The binder covers a largely helical face of the PBS lyase HEAT domain protein repeat-containing protein from Methanotrichaceae, where nonpolar side chains and glycines lie among charged residues. The binder, a 65-residue minibinder, meets this surface with its third and fourth helices and the loop leading into them. Every structure and outcome here is computed, and no binding has been measured.

Target sequence: MAEEKKETGKKETPGAVPLGETEAIDALAEPQVPENLPDATWSVEELAEVVARESNMLVRANAVNALAKKGGPDVVEPLVSALKDPEDPVKANALVGLAALGRDLVQDRMAELLLDRETNEEIRGGAAWILGEMMDEKSLDILKRAAEEDESPFVRVHAKASILAHEQARVPEKK

Starting binder: MKLTEEEARERRRKYKEDLIKKAKKLGIELSEEQLDGIKDSYVTRLARKKYGEEIFLKALKEVFG

Structure prediction before any mutation:
């Protein structure tokens, strides 16, 4: 959708009369970038609030990355919540962030998500993707259950891909 | 710049065509109906990047083939 340009209207905006004309004509005007983007110096609570309430997707995605950079057990649930974000970049950052936290922090939570039929299929598939990074017998057992039992072909494919990656990495060389 | 609805549909169409073509090289016949049962998701893009196309296509074969 192209930008809408309606300056003749019911109400006159200040920028449409004297000052707006000059600034609107300035082809060199640069886009405004928010100066106070969240980063890892913010508290977990502040970052989680941004993820929950901020309307700007880029601000939410930055908060998710900041949570992942902080690490530790306190960021796990805010990152899991971000998997429900309506925007793919926010969800992808959350998924990658959870994977980066490592097995000790996230394995049990990812297993819970994957095996809970009330969790939507995209999040279950993401959990399978994360478990595929862990390369241990517990994750493999969980993935095998999902590959055989999950009602969603999407989840079964992701669980199976993770199993295949496990098996290739673990198979001793015969040659 | 954001993806429009039409750009998103074209991206999805190309994704499906690419998978069908690559699956045929591995002897896998994928129908459009089977692919419609698999959500076109950021998770899939991450999986293809992490595992490569061949492992992902083998997983498709084992689920559908």
């Amino acid at each position: 959708m192209a930008e809408e340009k309606k300056e003749t209207g019911k109400k006159e905006t200040p920028g449409a009369v004297p000052l707006g004309e000059t600034e609107a004509i300035d082809a060199l005007a640069e886009p405004q970038v928010p100066e106070n983007l969240p980063d890892a110096t913010w508290s977990v609570e502040e970052l989680a609030e941004v993820v929950a309430r901020e309307s700007n997707m880029l601000v939410r995605a930055n908060a998710v990355n900041a949570l992942a950079k902080k690490g530790g057990p306190d960021v796990v649930e805010p990152l899991v919540s971000a998997l429900k974000d309506p925007e793919d970049p926010v969800k992808a950052n959350a998924l990658v962030g959870l994977a980066a936290l490592g097995r000790d922090l996230v394995q049990d939570r990812m297993a819970e998500l994957l095996l809970d039929r009330e969790t939507n299929e995209e999040i279950r598939g993401g959990a399978a993707w994360i478990l595929g990074e862990m390369m241990d017998e517990k994750s493999l057992d969980i993935l095998k259950r999902a590959a055989e039992e999950d009602e969603s072909p999407f989840v079964r494919v992701h669980a199976k891909a993770s199993i295949l990656a496990h098996e290739q990495a673990r198979v001793p060389e015969k040659k | 710049m954001k993806l429009t609805e039409e750009e998103a549909r074209e991206r999805r169409r190309k994704y499906k065509e690419d998978l069908i073509k690559k699956a045929k090289k591995l002897g896998i016949e994928l129908s459009e109906e089977q692919l419609d049962g698999i959500k076109d998701s950021y998770v899939t893009r991450l999986a293809r990047k992490k595992y490569g196309e061949e492992i992902f296509l083998k997983a498709l074969k084992e689920v559908f083939g």

Each variant is built from the best design so far, called the template, and compared with it. Mutations are always in the binder.

## Variant 1

Trying Y to G at position 51, I to L at position 55 and L to M at position 60 leaves predicted binding steady. Glycine gives up the tyrosine's packing against target A161, S162 and A165 and its hydrogen bond to S162. Binder L55 keeps only target L164 and A165, while M60 still meets target V157. New contacts elsewhere, including a salt bridge from binder K39 to target E121, may compensate. The starting design remains the template.

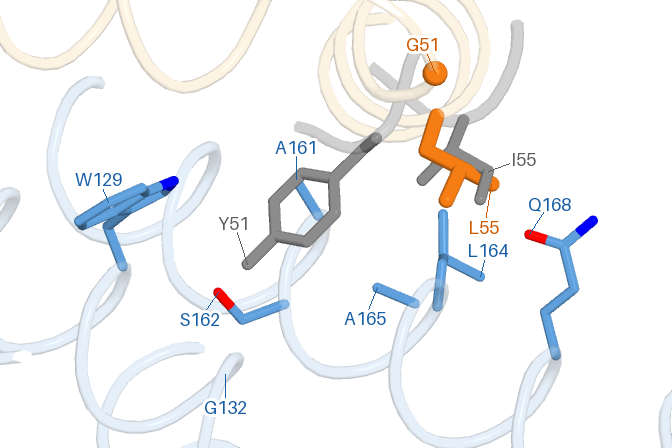
I to L at position 55 and Y to G at position 51 near target A161, S162, L164 and A165, with old side chains gray, new ones orange and target residues blue. Here and below, any dashes link polar atoms that lie close in one sampled model; the description keeps to bonds found in a majority of the models.

## Variant 2

For Y to R at position 42 and V to Y at position 63, the computed verdict is strongly unfavorable. At the start of helix 3, arginine forms a salt bridge with target D88 but loses the tyrosine's contacts with target K91, L95 and E122. Binder Y63 adds target P153, while binder S41 loses its hydrogen bond to target E122. Either mutation could be responsible, and neither is kept.

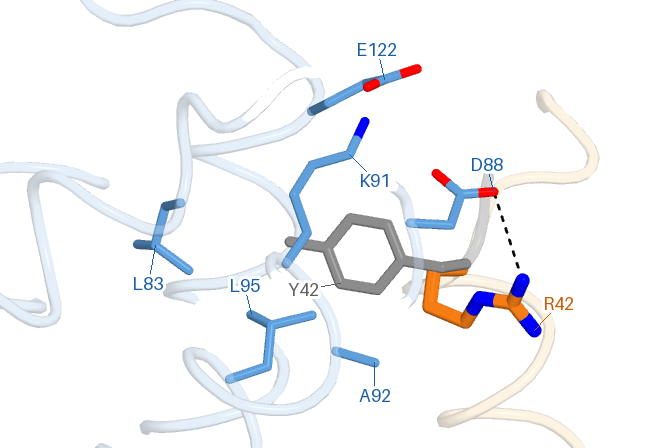
Y to R at position 42, with target D88, K91, A92, L95 and E122.

## Variant 3

Introduced into the template, L to P at position 46, L to E at position 57 and A to V at position 59 produce a large loss in predicted binding. No reliable bound arrangement emerges. In the template, binder L46 lies against target V96 and W129, A59 meets target K160 and A161, and position 57 has no stable contact. Proline may disturb helix 3, or valine may crowd the alanine's site, but the effects cannot be separated.

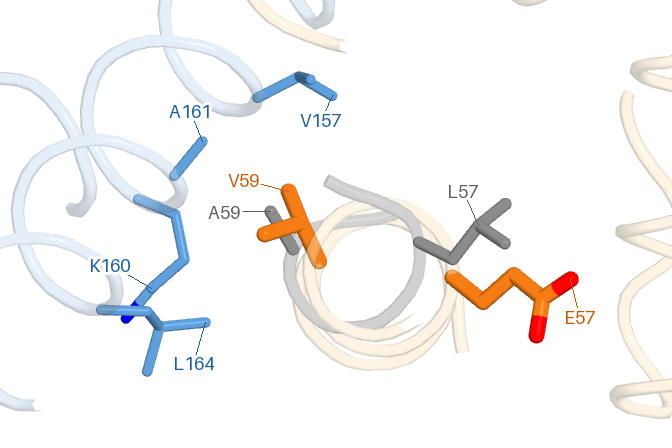
A to V at position 59 and L to E at position 57, with target V157, K160, A161 and L164.

## Variant 4

With Y to S at position 42, Y to R at position 51 and F to H at position 56, modelled binding drops sharply. Binder S42 hydrogen-bonds to target D88, and R51 forms a salt bridge with target E133. However, position 42 loses target K91, L95 and E122, and binder H56 only grazes target V157. The new polar bonds may not repay the lost packing, and the template stands.

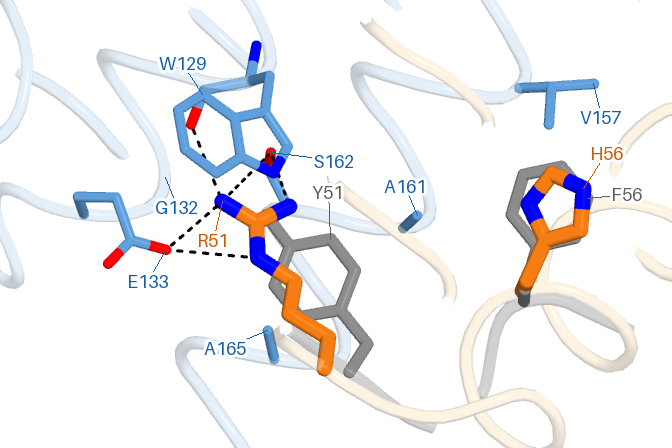
Y to R at position 51 and F to H at position 56, with target W129, E133, V157 and S162.

## Variant 5

For E to D at position 53, the predicted verdict is favorable. The mutation shortens an acidic side chain in helix 4. Neither residue holds a lasting contact with the target, so the interface does not explain the gain. This variant becomes the template.

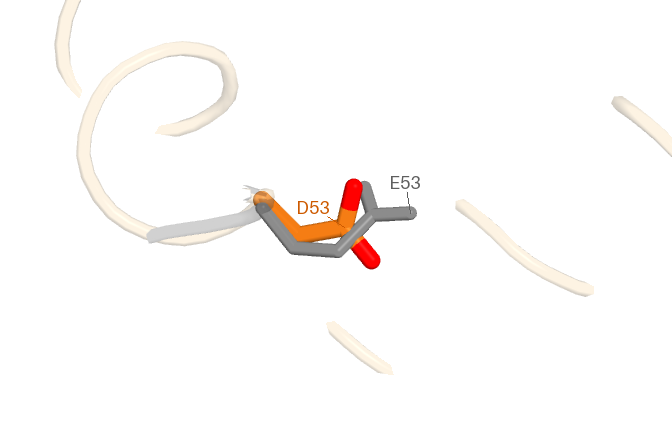
E to D at position 53, with no target residue close enough to be drawn.

## Variant 6

Placed in the template, L to F at position 46, I to R at position 55 and A to M at position 59 cause a large computed loss in binding. Binder F46 adds target A92 and L95 to the leucine's contacts. Binder R55 trades packing against target A161, L164 and A165 for a hydrogen bond to Q168, and M59 shifts from target K160 toward L164. Larger side chains may keep the helices from seating closely. None is retained.

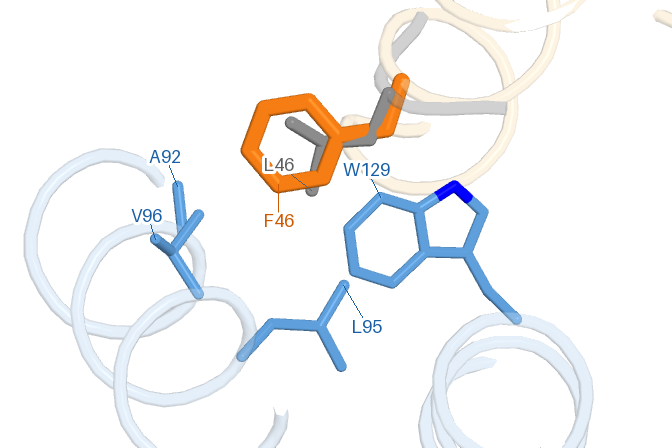
L to F at position 46, with target A92, L95, V96 and W129.

## Variant 7

Trying V to I at position 43 lowers predicted binding. This helix 3 valine sits against target G126, F154 and H158, and isoleucine also reaches E122 and G125. Meanwhile binder K39 loses target E121 and E122, and S41 loses its hydrogen bond to target E122. The extra methyl group may push the neighboring loop away, suggesting that room is limited. Valine stays.

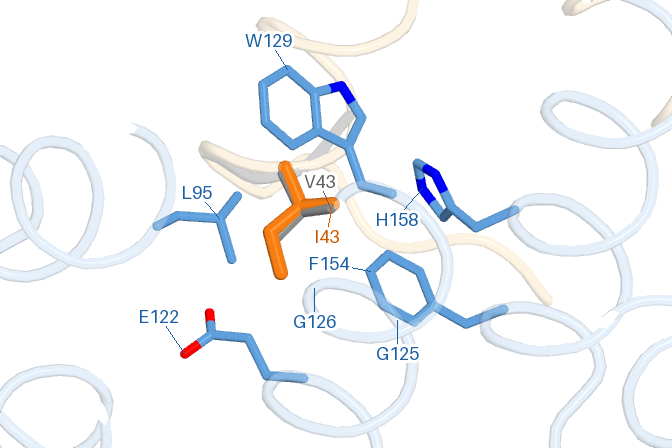
V to I at position 43, with target E122, G125, G126, F154 and H158.

## Variant 8

For V to T at position 43 and E to D at position 62, the modelled verdict is strongly unfavorable. Threonine is about the size of valine but only brushes target G126, F154, H158 and their neighbors. Binder D62 preserves the salt bridge to target K160. Suspicion therefore falls on placing a hydroxyl in a largely nonpolar site, although the pair leaves this unproven. Both are dropped.

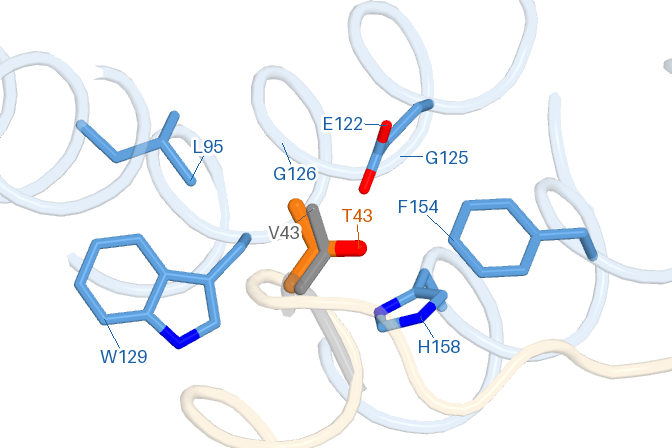
V to T at position 43, with target L95, G126, F154 and H158.

## Variant 9

Introduced together, V to H at position 43 and L to Y at position 60 produce a large loss in expected binding. Histidine meets target L95, E122 and F154 but leaves G126 and H158, and binder I38 loses target P153 and F154. Binder Y60 meets target V157 just as leucine does. A bulky polar ring at position 43 is the likelier cause, and the template is unchanged.

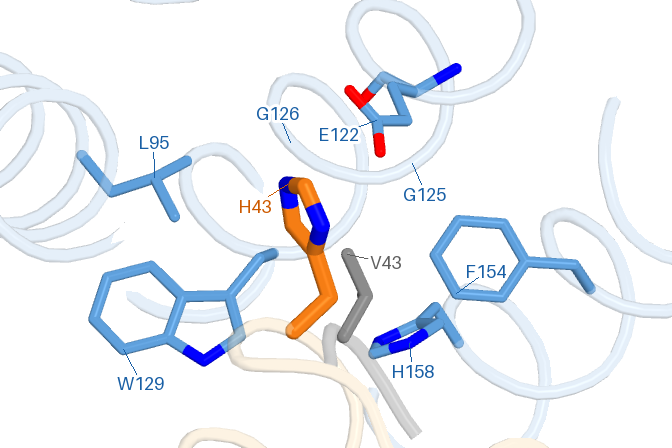
V to H at position 43, with target L95, E122, G126, F154 and H158.

## Variant 10

With R to F at position 45, Y to N at position 51 and V to I at position 63, predicted binding falls steeply. The binder adopts a different pose. Its F45 lies against target A92, L95 and W129, replacing the arginine's salt bridge to D88. Binder N51 merely skims target Q168, while I63 keeps the valine's partners. Losing contacts at both ends of helix 3 may permit the shift. Nothing is carried forward.

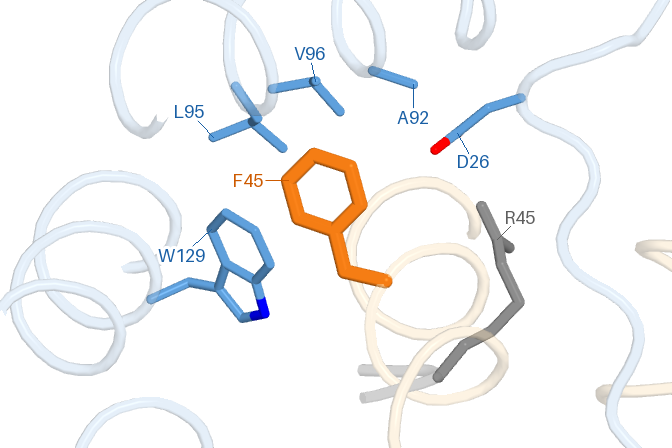
R to F at position 45, with the old binder laid onto the new pose near target A92, L95, V96 and W129.

## Variant 11

For V to L at position 43, Y to M at position 51 and A to Q at position 59, the computed verdict is strongly unfavorable. The binder cannot be placed with confidence, so there are no new contacts to interpret. Enlarging the small side chains that face target G126 and A161 could obstruct docking, but no single mutation can be blamed. The template stands.

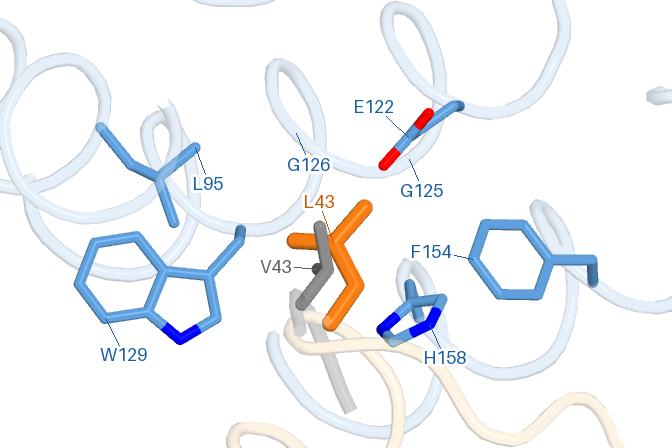
V to L at position 43, with target G125, G126, F154 and H158.

## Variant 12

Added to the template, I to V at position 38, A to M at position 47 and A to M at position 59 produce a loss in predicted binding. Binder V38 exchanges target P153 for V157. Binder M47 reaches across target W129, H158 and A161, and M59 adds target L164. Yet binder K39 loses target E121 and E122, and K50 loses its hydrogen bond to the target W129 backbone. The methionines may act as wedges, and the variant is set aside.

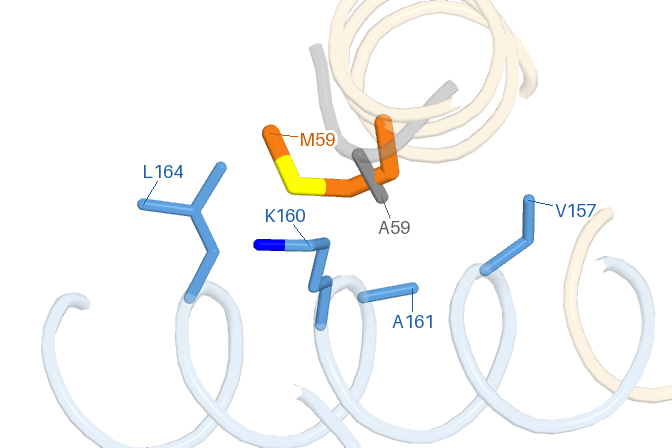
A to M at position 59, with target V157, K160, A161 and L164.

## Variant 13

Trying A to S at position 47 leaves modelled binding about level. This helix 3 alanine only grazes target W129 and H158, whereas serine hydrogen-bonds to H158. The new bond may do little more than offset the cost of taking a hydroxyl out of water. Alanine stays.

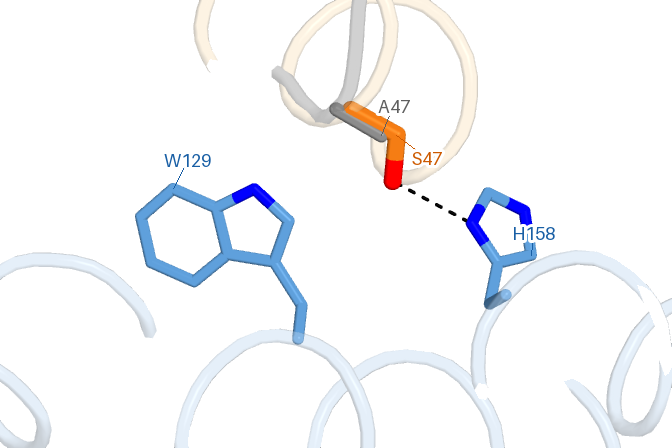
A to S at position 47, with target W129 and H158.

## Variant 14

For Y to Q at position 42, the predicted verdict is neutral. Glutamine keeps target D88 and A92 but loses K91, L95 and E122. Binder L46 picks up target L95 and I38 picks up target V157, which may compensate. The aromatic ring appears dispensable, so its removal alone probably does not explain variants 2 and 4. The template keeps tyrosine.

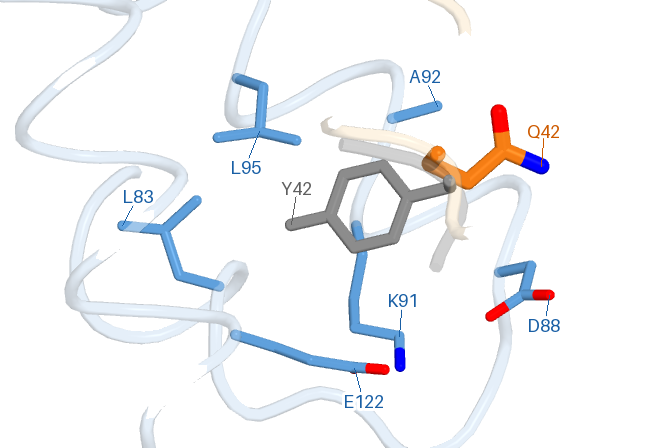
Y to Q at position 42, with target D88, K91, A92, L95 and E122.

## Variant 15

Introduced into the template, Y to V at position 51 and F to L at position 64 produce a gain in computed binding. Binder V51 retains only target A165 and loses the hydrogen bond to S162. At the binder's C-terminal end, L64 has only slight contact with target P153. Binder F56 gains target H158, but these mostly reduced contacts do not explain the improvement. Both mutations enter the template.

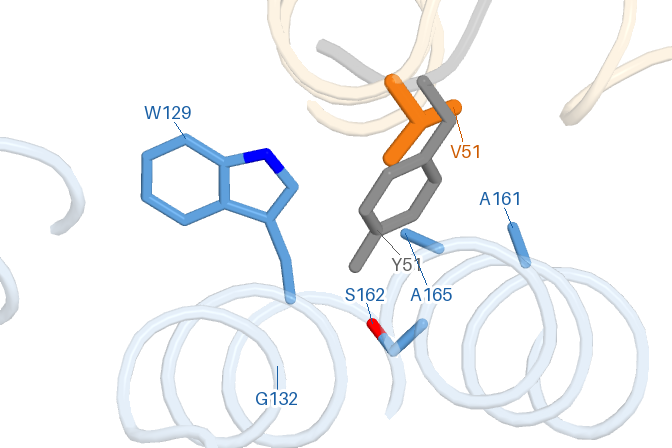
Y to V at position 51, with target W129, A161, S162 and A165.

## Variant 16

With Y to M at position 42 and K to N at position 50, predicted binding drops sharply. Binder M42 retains only target A92. Binder N50 replaces the lysine's salt bridge to target E133 with a hydrogen bond and loses the bond to the W129 backbone. Since position 42 tolerates glutamine, losing the long, positive lysine is a plausible cause, though it is not tested alone. Neither mutation is kept.

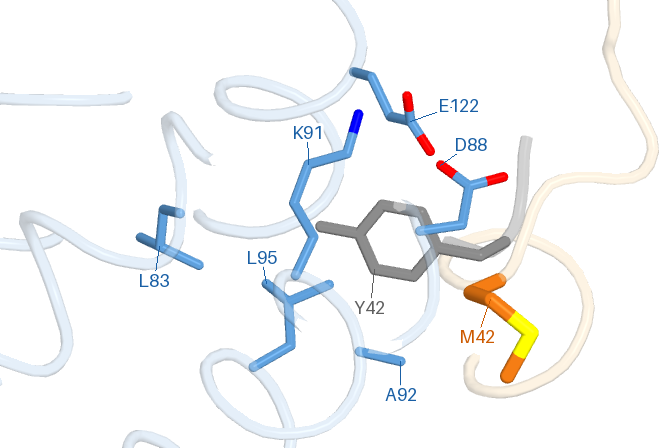
Y to M at position 42, with target D88, K91, A92, L95 and E122.

## Variant 17

For Y to V at position 42, V to P at position 43 and V to Y at position 51, the modelled verdict is favorable. Binder V42 keeps target D88, K91, A92 and L95 with a much smaller side chain. Binder P43 retains target G126 and F154, adds L95, E122 and G125, and leaves H158. Proline is compact, nonpolar and often well tolerated in a helix's first turn, which may suit this site. The restored Y51 meets target W129, A161, S162 and A165 and again hydrogen-bonds to S162. The mutations share the credit and all enter the template.

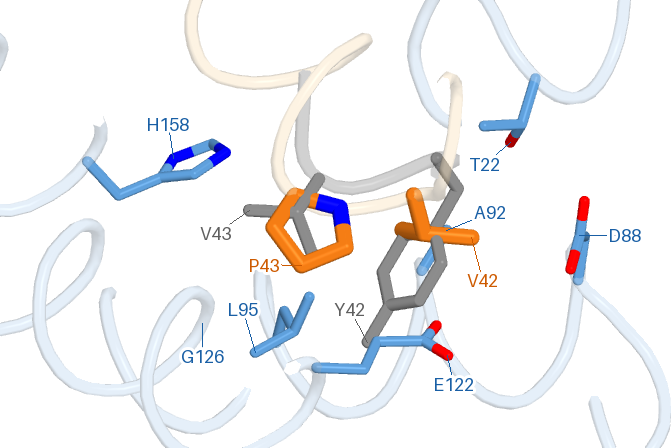
V to P at position 43 and Y to V at position 42, with target D88, A92, L95, E122 and G126.

## Variant 18

Made in the template, P to L at position 43 produces a loss in predicted binding. Leucine adds target W129 and H158 and gives up E122. Binder K39 regains contacts, but V42 loses target A92 and L95, and I38 loses target V157. As with isoleucine, the larger side chain seems to displace its neighbors. Proline stays.

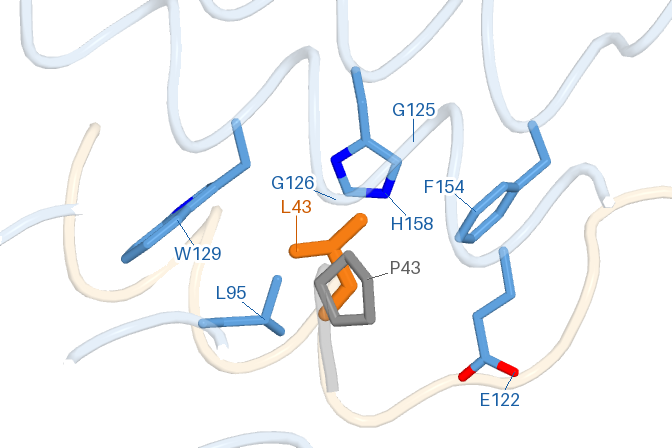
P to L at position 43, with target L95, G126, W129, F154 and H158.

## Variant 19

Trying R to K at position 11, Y to F at position 51 and K to I at position 58 holds computed binding steady. Position 11, in helix 1, has no lasting target contact either way. Binder F51 keeps the tyrosine's packing without its hydrogen bond to target S162, and binder I58 and I55 settle against target L164. The hydroxyl seems to matter little, unless the added packing masks its loss. The template is unchanged.

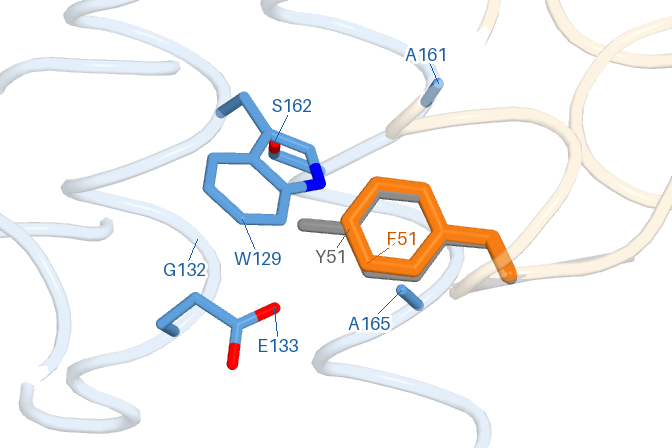
Y to F at position 51, with target W129, A161, S162 and A165.

## The resulting design

Variant 17 is the best design overall, with a confidently modelled interface and far better predicted binding than the start. It carries Y to V at position 42, V to P at position 43, E to D at position 53 and F to L at position 64.

Final binder: MKLTEEEARERRRKYKEDLIKKAKKLGIELSEEQLDGIKDSVPTRLARKKYGDEIFLKALKEVLG

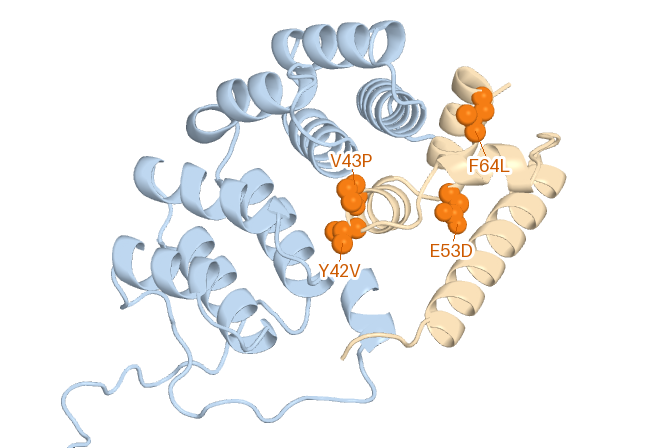
The whole final complex, with the target pale blue, the binder pale orange and side chains that differ from the start as orange spheres.

## What the target favors

The predictions favor compact, nonpolar side chains at the start of binder helix 3. Position 43 gives the clearest lesson: proline or valine suits the site by target G126 and F154, while isoleucine and leucine each lower predicted binding despite reaching more of the target. Position 42 needs no ring, and valine covers target A92 and L95.

In the favored model, binder L46 lies against target L95, V96 and W129. Binder I38, F56, L60 and V63 gather around target V157, and I55 and A59 meet target A161. Tyrosine fits position 51, but that position appears flexible. Binder T44 hydrogen-bonds to target H158, and complementary charges pair binder K39, R45, K50 and E62 with target E121, D88, E133 and K160, respectively.

The predictions argue against bulk at position 43. More tentatively, because the evidence comes from combined mutations, they disfavor polar residues there, enlarging binder A59, replacing L46 and removing the positive charges at positions 45 and 50. An added contact is not reliably a gain, particularly when it costs neighboring residues their own.